Biochemist: The target is a bacterial phosphoesterase, with this sequence: MALIGIMADSHDNKAGVLAATRVFRDRQIELLLHAGDYIAPFNAGWMADVGVPMIGVFGNNDGEKFGLVARFSDLGEIHRAPYRFEHADHKFLMLHEPDEVAALAASGFYDVIVYGHTHEIDIREGETLVINPGETGGWTTGRSTVALLDTASMSVEIIDLDV

The starting minibinder is: SNEDLTEEEIEAKVEKLVEKLLERMSERDGDFEEKLKSLSEEDKKAFMAKVERYFRAVINVFPEAEDDEIIVDVFDDLYDDFEEMVNR

Structure prediction before any mutation:
């Protein structure tokens, strides 16, 4: 089982981030993706125990970009969206905002698109799997979530966090 | 970005940023040099490696960022880490 942890829009919610980290450790993920809106660099300390590399993108509310990149450098990388990478023989695209998701999914170039921003869970199956994990912060919806992607089956599980 | 830096250019920028950071720390804390001397060689090396990692990470994503903008943004975090190391 090769699990990728996926989170977004954590918005400085310490309880949400710690709960997410606990789920990701307990489920033994191999890679963490964060689709943006962390917000402050000190979030890196709350995520330190995840124990695996992170790939992230900035969100629209991430103002301290130098601090974010620096503070997260022990854990992983944060890039400007769009960010493309390959993992487990799958092509990933990370975005924050939803505007181009439908067109990029239709292109057939990507196996997985991960995005955030809307704070709403969105799982679209097809040639390209589209994942919005919802908001880890829970501030907007009252529902704090993360997603787990199994790269062997390409199945997605949404986990409600106890925050 | 269209402005990928060579490893040589990255090293030069990191060296300059490290010099500026240390100058700012000395200006902030009159005891900075004494505190730095109080660290073991292992701790000094660990602190400097962290500083260099921070600057490399920022330059890699933002190669055109101004030195002073980077320093202002990361200074408090690095100074707090330094102080914690000194006081443990």
């Amino acid at each position: 089982m090769a699990l990728i942890g996926i989170m977004a829009d954590s918005h400085d919610n310490k309880a949400g981030v710690l709960a997410a980290t606990r789920v990701f450790r307990d489920r033994q993920i191999e890679l963490l993706l964060h689709a943006g809106d962390y917000i402050a660099p000190f979030n890196a300390g709350w995520m330190a125990d995840v124990g695996v590399p992170m790939i992230g993108v900035f969100g629209n509310n991430d103002g301290e970009k130098f601090g974010l990149v620096a503070r997260f450098s022990d854990l992983g990388e944060i890039h400007r969206a769009p960010y493309r990478f390959e993992h487990a023989d799958h092509k990933f695209l990370m975005l924050h905002e939803p505007d181009e998701v439908a067109a990029l999914a239709a292109s057939g170039f990507y196996d997985v698109i991960v995005y955030g921003h809307t704070h709403e869970i969105d799982i679209r199956e097809g040639e390209t799997l589209v994942i919005n994990p919802g908001e880890t912060g829970g501030w907007t919806t009252g529902r704090s979530t993360v997603a787990l992607l199994d790269t062997a089956s390409m199945s997605v599980e949404i986990i409600d966090l106890d925050v | 970005s269209n402005e990928d830096l060579t490893e040589e250019e990255i090293e030069a920028k990191v060296e300059k940023l490290v010099e500026k950071l240390l100058e700012r720390m000395s200006e902030r804390d009159g005891d900075f040099e004494e505190k730095l001397k109080s660290l073991s060689e292992e701790d000094k090396k660990a602190f400097m490696a962290k500083v260099e990692r921070y600057f490399r990470a920022v330059i890699n994503v933002f190669p055109e960022a101004e030195d002073d903008e980077i320093i202002v943004d990361v200074f408090d975090d690095l100074y707090d880490d330094f102080e914690e190391m000194v006081n443990r």

Structural biologist: All the structures and outcomes here are computed predictions, not measurements.

Biochemist: In the first round, the binder's Arg53 goes to Asn and Ala65 to Phe. Is it predicted to attach better?

Structural biologist: No, far less well. Arg53, on the binder's third helix, hydrogen-bonds to target Ser73 and forms a salt bridge with target Asp74, while Ala65, in the following loop, rests against target Phe66. The variant has no reliable pose. Asn may be too short or Phe too bulky, but the two effects can't be separated.

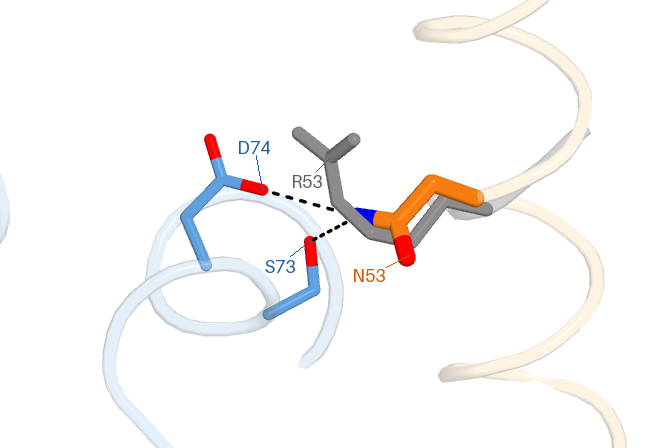
Arg53 to Asn near target Ser73 and Asp74, with the old side chain gray, the new one orange and target residues blue. In every panel, a dashed line is a polar contact in that particular model; a bond that most other predictions lack is treated as absent in the text.

Biochemist: Does Ala65 to Glu improve predicted binding?

Structural biologist: No, it makes it much worse. Glu still touches target Phe66, and binder Val74 now does too, but binder Asp77 stops packing against target Arg71. A carboxylate is probably a poor neighbor for that greasy ring.

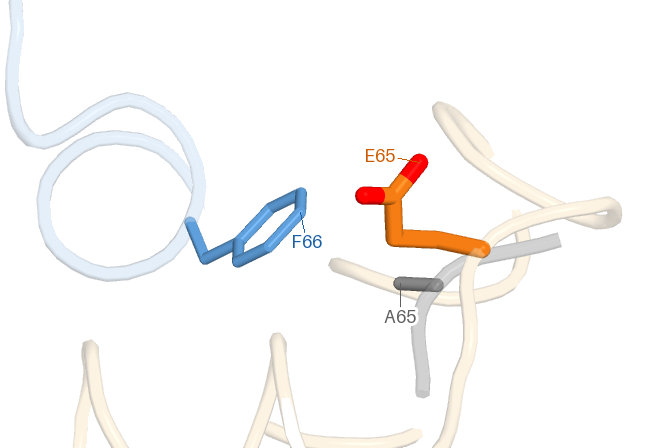
Ala65 to Glu beside target Phe66.

Biochemist: Is Ala65 to Lys worth synthesizing, if my goal is tighter predicted binding?

Structural biologist: No, it is predicted to bind far worse, and no convincing pose emerges. Both charges fare badly, which suggests that the spot against target Phe66 suits something small and nonpolar.

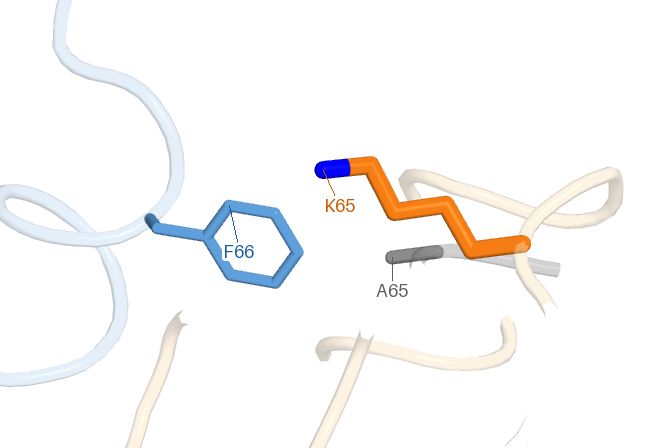
Ala65 to Lys beside target Phe66.

Biochemist: Are Ala57 to Tyr and Phe62 to Leu likely to reinforce the interaction?

Structural biologist: No, they are expected to undermine it severely, leaving the pose uncertain. Ala57, on the third helix, only grazes target Val69 and Ser73. Phe62, in the loop, nestles among target Phe58, Lys65, Phe66 and Arg80. Leu may underfill that site, or Tyr may crowd the helix.

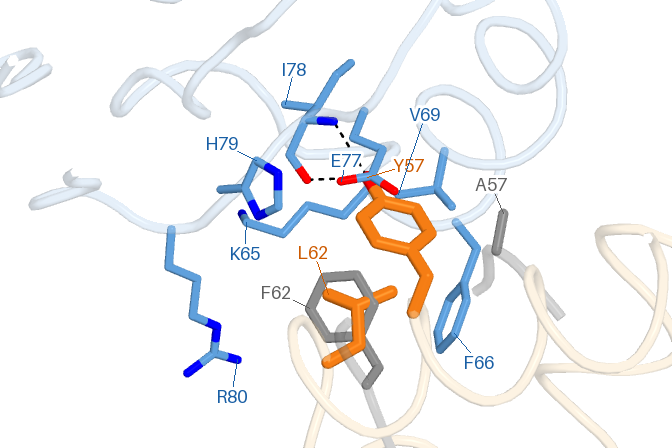
Phe62 to Leu and Ala57 to Tyr, with target residues including Lys65, Phe66, Val69 and Arg80.

Biochemist: Does Phe75 to Leu raise, lower or preserve predicted binding?

Structural biologist: It preserves it. Neither side chain at this position on the fourth helix makes lasting contact with the target. The starting design remains the incumbent.

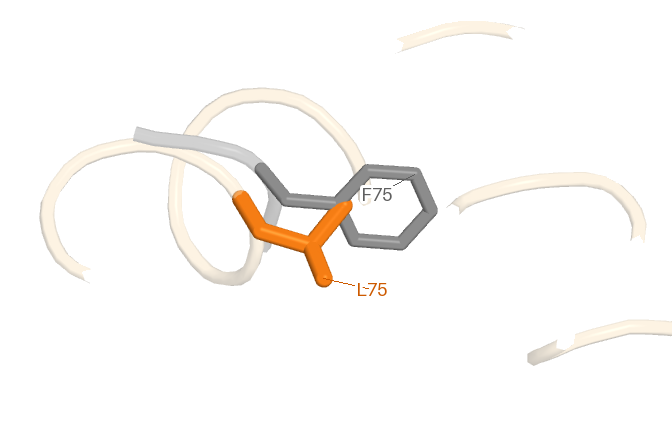
Phe75 to Leu, with no target residue close enough to draw.

Biochemist: Could Phe62 to Ala with Asp73 to Leu boost predicted binding?

Structural biologist: No, predicted binding falls greatly, and the binder can't be placed reliably. Ala removes the ring lying against target Phe58 and Phe66, a plausible cause. But binder Asp73, on the fourth helix, also touches target Phe66, so Leu may share the blame.

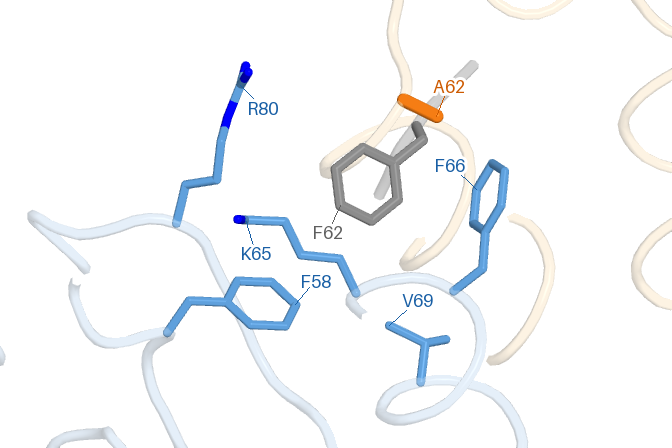
Phe62 to Ala among target Phe58, Lys65, Phe66, Val69 and Arg80.

Biochemist: After Ala65 to Arg and Val74 to Ala, should the binder attach better?

Structural biologist: No, it is predicted to attach far less well, with no dependable pose. Binder Val74, on the fourth helix, only brushes target Phe66, Gly67 and Ala70. Arg puts another long, charged side chain against target Phe66, which fits the earlier results, though trimming Val74 could matter too.

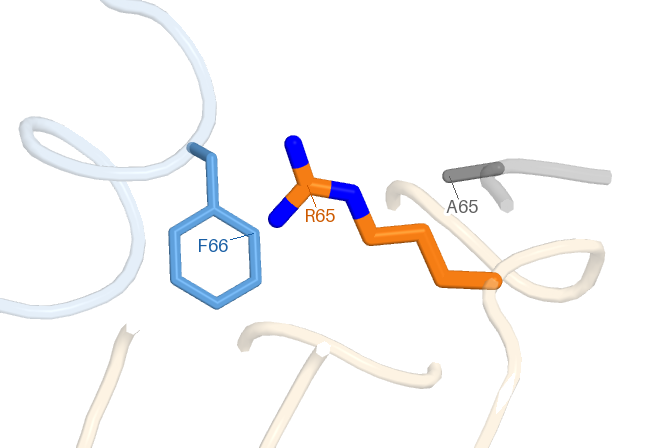
Ala65 to Arg beside target Phe66.

Biochemist: Do Tyr54 to Val and Ile70 to Val improve predicted binding?

Structural biologist: No, they make it worse. Tyr54, on the third helix, covers target Ala70 and Arg71, whereas Val reaches only Ala70. Binder position 70, on the fourth helix, still touches target Phe66. Binder Lys50 and Glu64 gain salt bridges to target Asp74 and Arg80, respectively, but Arg53 loses its hydrogen bond, and binder Val58 and Val61 lose contact with target Ala70 and Val69. The smaller side chains seem to loosen the fit.

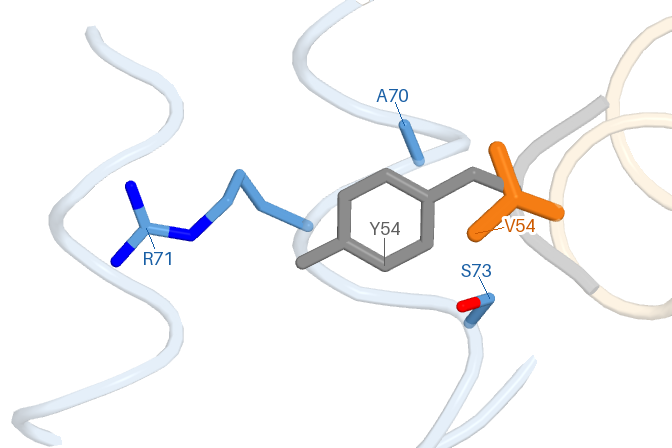
Tyr54 to Val near target Ala70, Arg71 and Ser73.

Biochemist: Is Val58 to Trp with Phe62 to Ile worth making?

Structural biologist: No, it is expected to bind far worse, and its pose is doubtful. Val58, on the third helix, fits against target Phe66, Val69 and Ala70, where Trp may be too large. Ile also removes the neighboring aromatic ring, so either could be responsible.

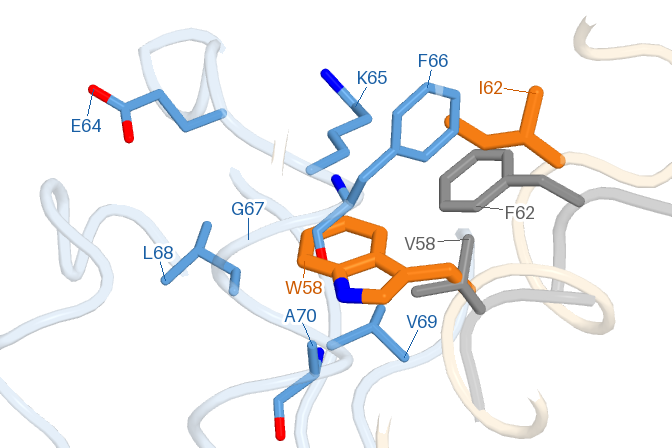
Phe62 to Ile and Val58 to Trp, laid onto the earlier design's pose, with target residues including Lys65, Phe66, Val69 and Ala70.

Biochemist: Are Ala57 to Asp and Phe62 to Leu likely to strengthen the interaction?

Structural biologist: No, they are predicted to weaken it badly, again without a trustworthy pose. Asp brings charge near target Val69, and Leu lacks Phe's broad, flat face. Every variant replacing Phe62 so far fares poorly, which suggests the ring matters, although each carries a second mutation.

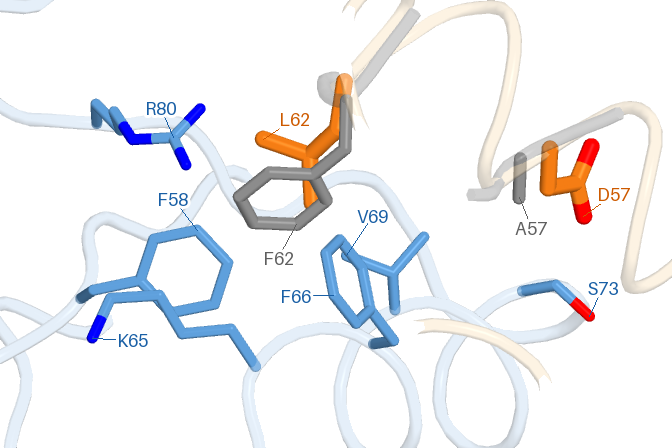
Phe62 to Leu and Ala57 to Asp, with target residues including Phe58, Phe66, Val69 and Ser73.

Biochemist: Do Arg53 to Gln and Tyr54 to Trp raise, lower or preserve predicted binding?

Structural biologist: They raise it, and this becomes the incumbent. Gln gives up the salt bridge but hydrogen-bonds to both target Ser73 and Asp74. Trp keeps the packing on target Ala70 and Arg71 and adds a hydrogen bond to the backbone of Ala70, presumably through its ring NH. Both look useful, but neither can take the credit alone.

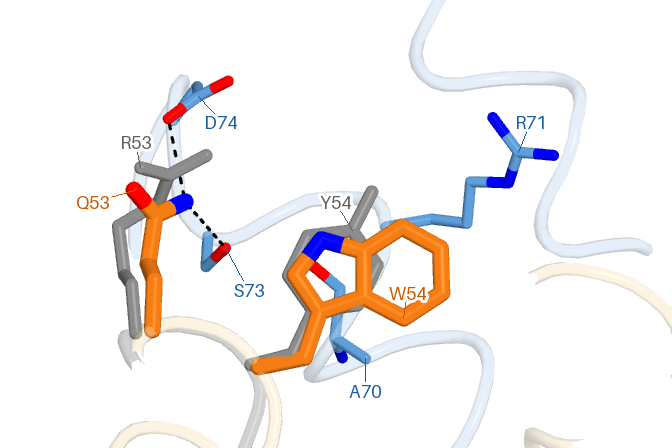
Tyr54 to Trp and Arg53 to Gln with target Ala70, Arg71, Ser73 and Asp74.

Biochemist: Could Ala57 to His with Ile70 to Leu boost modelled binding over that incumbent?

Structural biologist: No, modelled binding drops sharply. His rests on target Ser73, which Ala only skims, and Leu touches target Phe66 just as Ile does. Those contacts don't explain the drop.

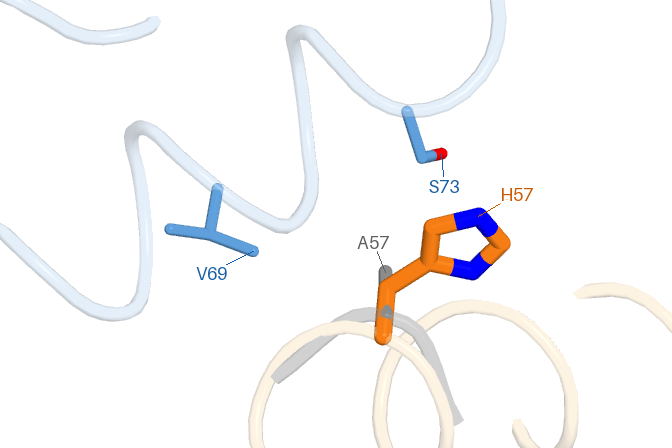
Ala57 to His near target Val69 and Ser73.

Biochemist: With the binder's Glu64 changed to Asp, is it predicted to attach better?

Structural biologist: No, about as before. This loop position keeps its charge, and neither side chain holds a persistent target contact in this comparison. The incumbent keeps Glu.

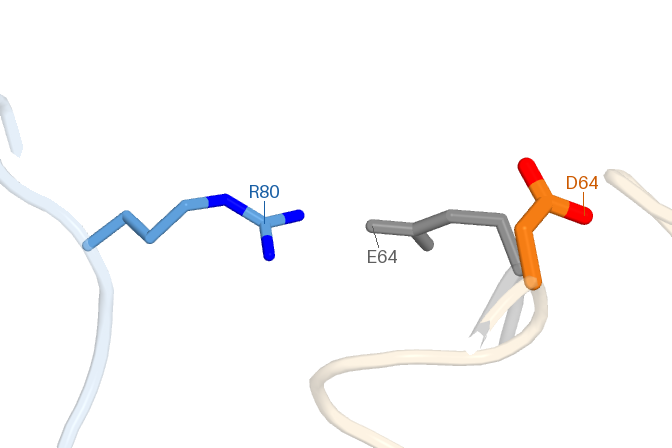
Binder Glu64 to Asp near target Arg80.

Biochemist: Does Val61 to Asp improve predicted binding?

Structural biologist: No, it makes it much worse. Val61, on the third helix, packs against target Val69, while Asp only grazes that residue and target Ile78, His79 and Arg80. It appears to trade a hydrophobic contact for a charge with no firm partner.

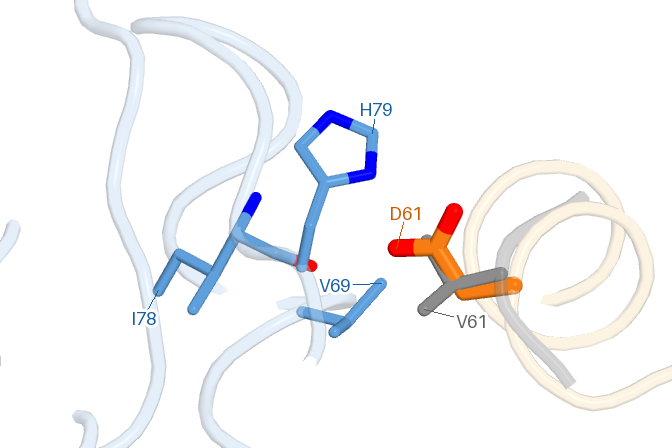
Val61 to Asp near target Val69, Ile78 and His79.

Biochemist: Is Ala65 to Leu with Asp81 to Asn worth synthesizing?

Structural biologist: No, it is predicted to bind far worse, and no credible pose is found. Asp81, on the fourth helix, hardly reaches target Arg71, though losing its charge could contribute. Leu is nonpolar, so bulk against target Phe66 is the simplest explanation covering all the replacements of Ala65.

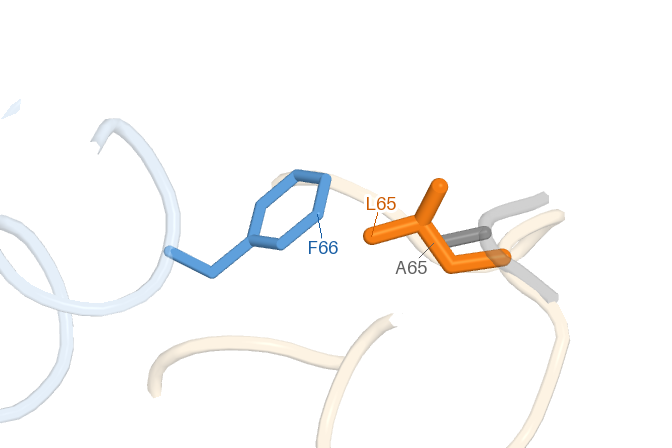
Ala65 to Leu beside target Phe66.

Biochemist: Is the binder's Asp73 to Glu likely to reinforce the interaction?

Structural biologist: Yes, it is predicted to, and it becomes the incumbent. Asp touches target Phe66 and hydrogen-bonds to its backbone. Glu packs against target Glu64 and Phe66 and hydrogen-bonds to the backbone of target Lys65, Phe66 and Gly67. The extra methylene apparently lets the carboxylate reach a run of backbone NH groups at the start of a target helix, a classic home for negative charge.

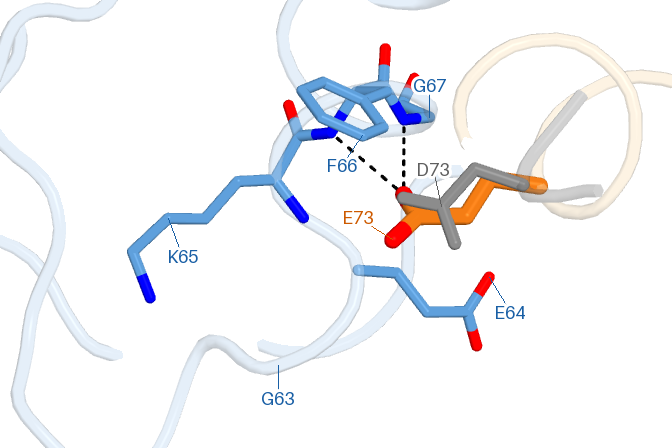
Asp73 to Glu beside target Gly63, Glu64, Lys65, Phe66 and Gly67.

Biochemist: Do Leu17 to Met and Glu69 to Asp raise, lower or preserve predicted binding?

Structural biologist: They raise it, and both are carried forward. Position 17, on the first helix, has no regular target contact either way, and binder position 69, on the fourth, skims target Phe66 before and after. Binder Glu73 now sits close to the like-charged target Glu64, which should hardly help. The contacts leave this gain unexplained.

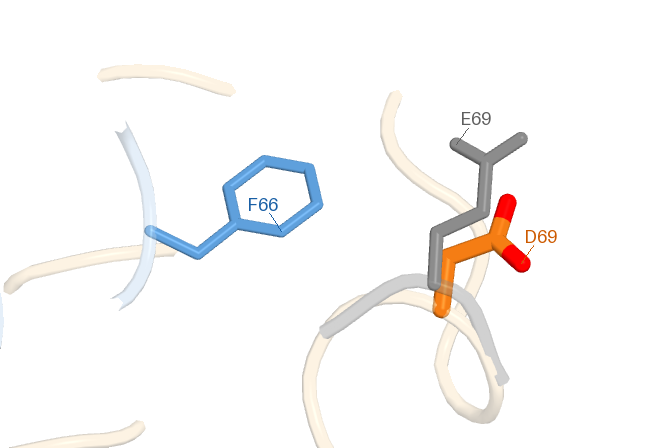
Glu69 to Asp near target Phe66.

Biochemist: Could the binder's Glu64 to Gln and Val74 to Ala boost predicted binding?

Structural biologist: No, they are expected to reduce it greatly. In this incumbent, binder Glu64 forms a salt bridge with target Arg80, which neutral Gln loses. Ala gives up Val's light contact with target Phe66, Gly67 and Ala70. Binder Trp54 gains packing on target Phe66 and Gly67, and Phe62 on target Val69, but the hydrogen bonds from Gln53 and Trp54 disappear. The binder seems to shift, and either mutation could be the cause.

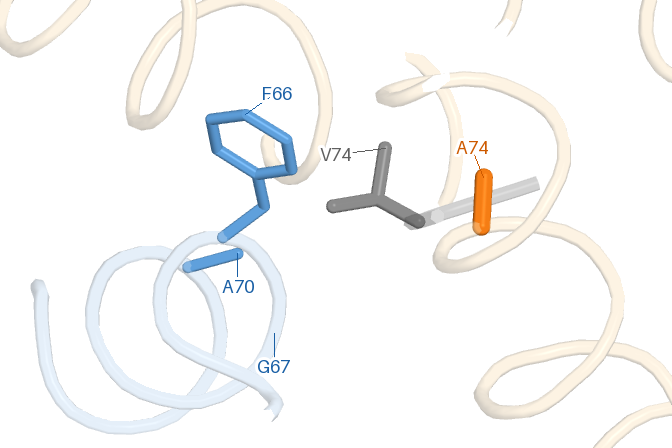
Val74 to Ala near target Phe66, Gly67 and Ala70.

Biochemist: Which design is best overall?

Structural biologist: The one carrying Leu17 to Met, Arg53 to Gln, Tyr54 to Trp, Glu69 to Asp and Asp73 to Glu. It is predicted to bind far better than the start, and its interface is modelled with confidence.

Its sequence is: SNEDLTEEEIEAKVEKMVEKLLERMSERDGDFEEKLKSLSEEDKKAFMAKVEQWFRAVINVFPEAEDDDIIVEVFDDLYDDFEEMVNR

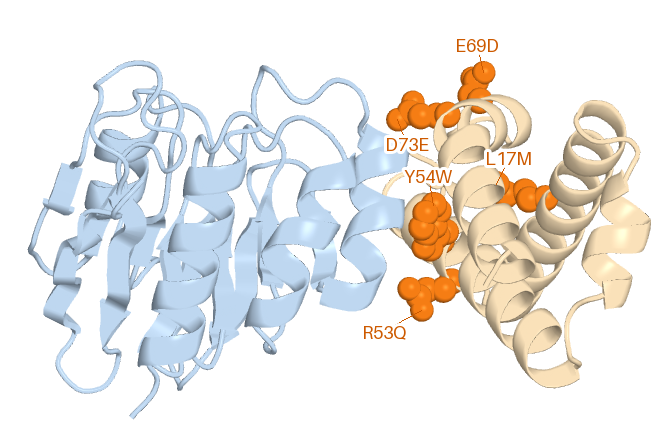
The final complex, with the target pale blue, the binder pale orange and side chains that differ from the start as orange spheres.

Biochemist: What does this target want from a binder?

Structural biologist: The predictions favor a snug nonpolar center around target Phe66, Val69 and Ala70. The binder supplies it with Val58, Val61, Ile70, a small Ala65 and an aromatic Phe62, which also reaches target Phe58, Lys65 and Arg80.

Around that, they favor polar groups with the right reach. Binder Glu73 meets the target backbone from Lys65 to Gly67, the clearest gain from a single mutation. Gln53 pairs with target Ser73 and Asp74, while the large Trp54 covers target Ala70 and Arg71 and hydrogen-bonds to the backbone. An acid at binder position 64, facing target Arg80, looks worth keeping.

They argue against charge at binder position 61 and anything larger than Ala at 65. Less certainly, since these mutations come in pairs, they disfavor enlarging Ala57 or Val58, shrinking position 54 or Val74, and replacing Phe62 or Ile70.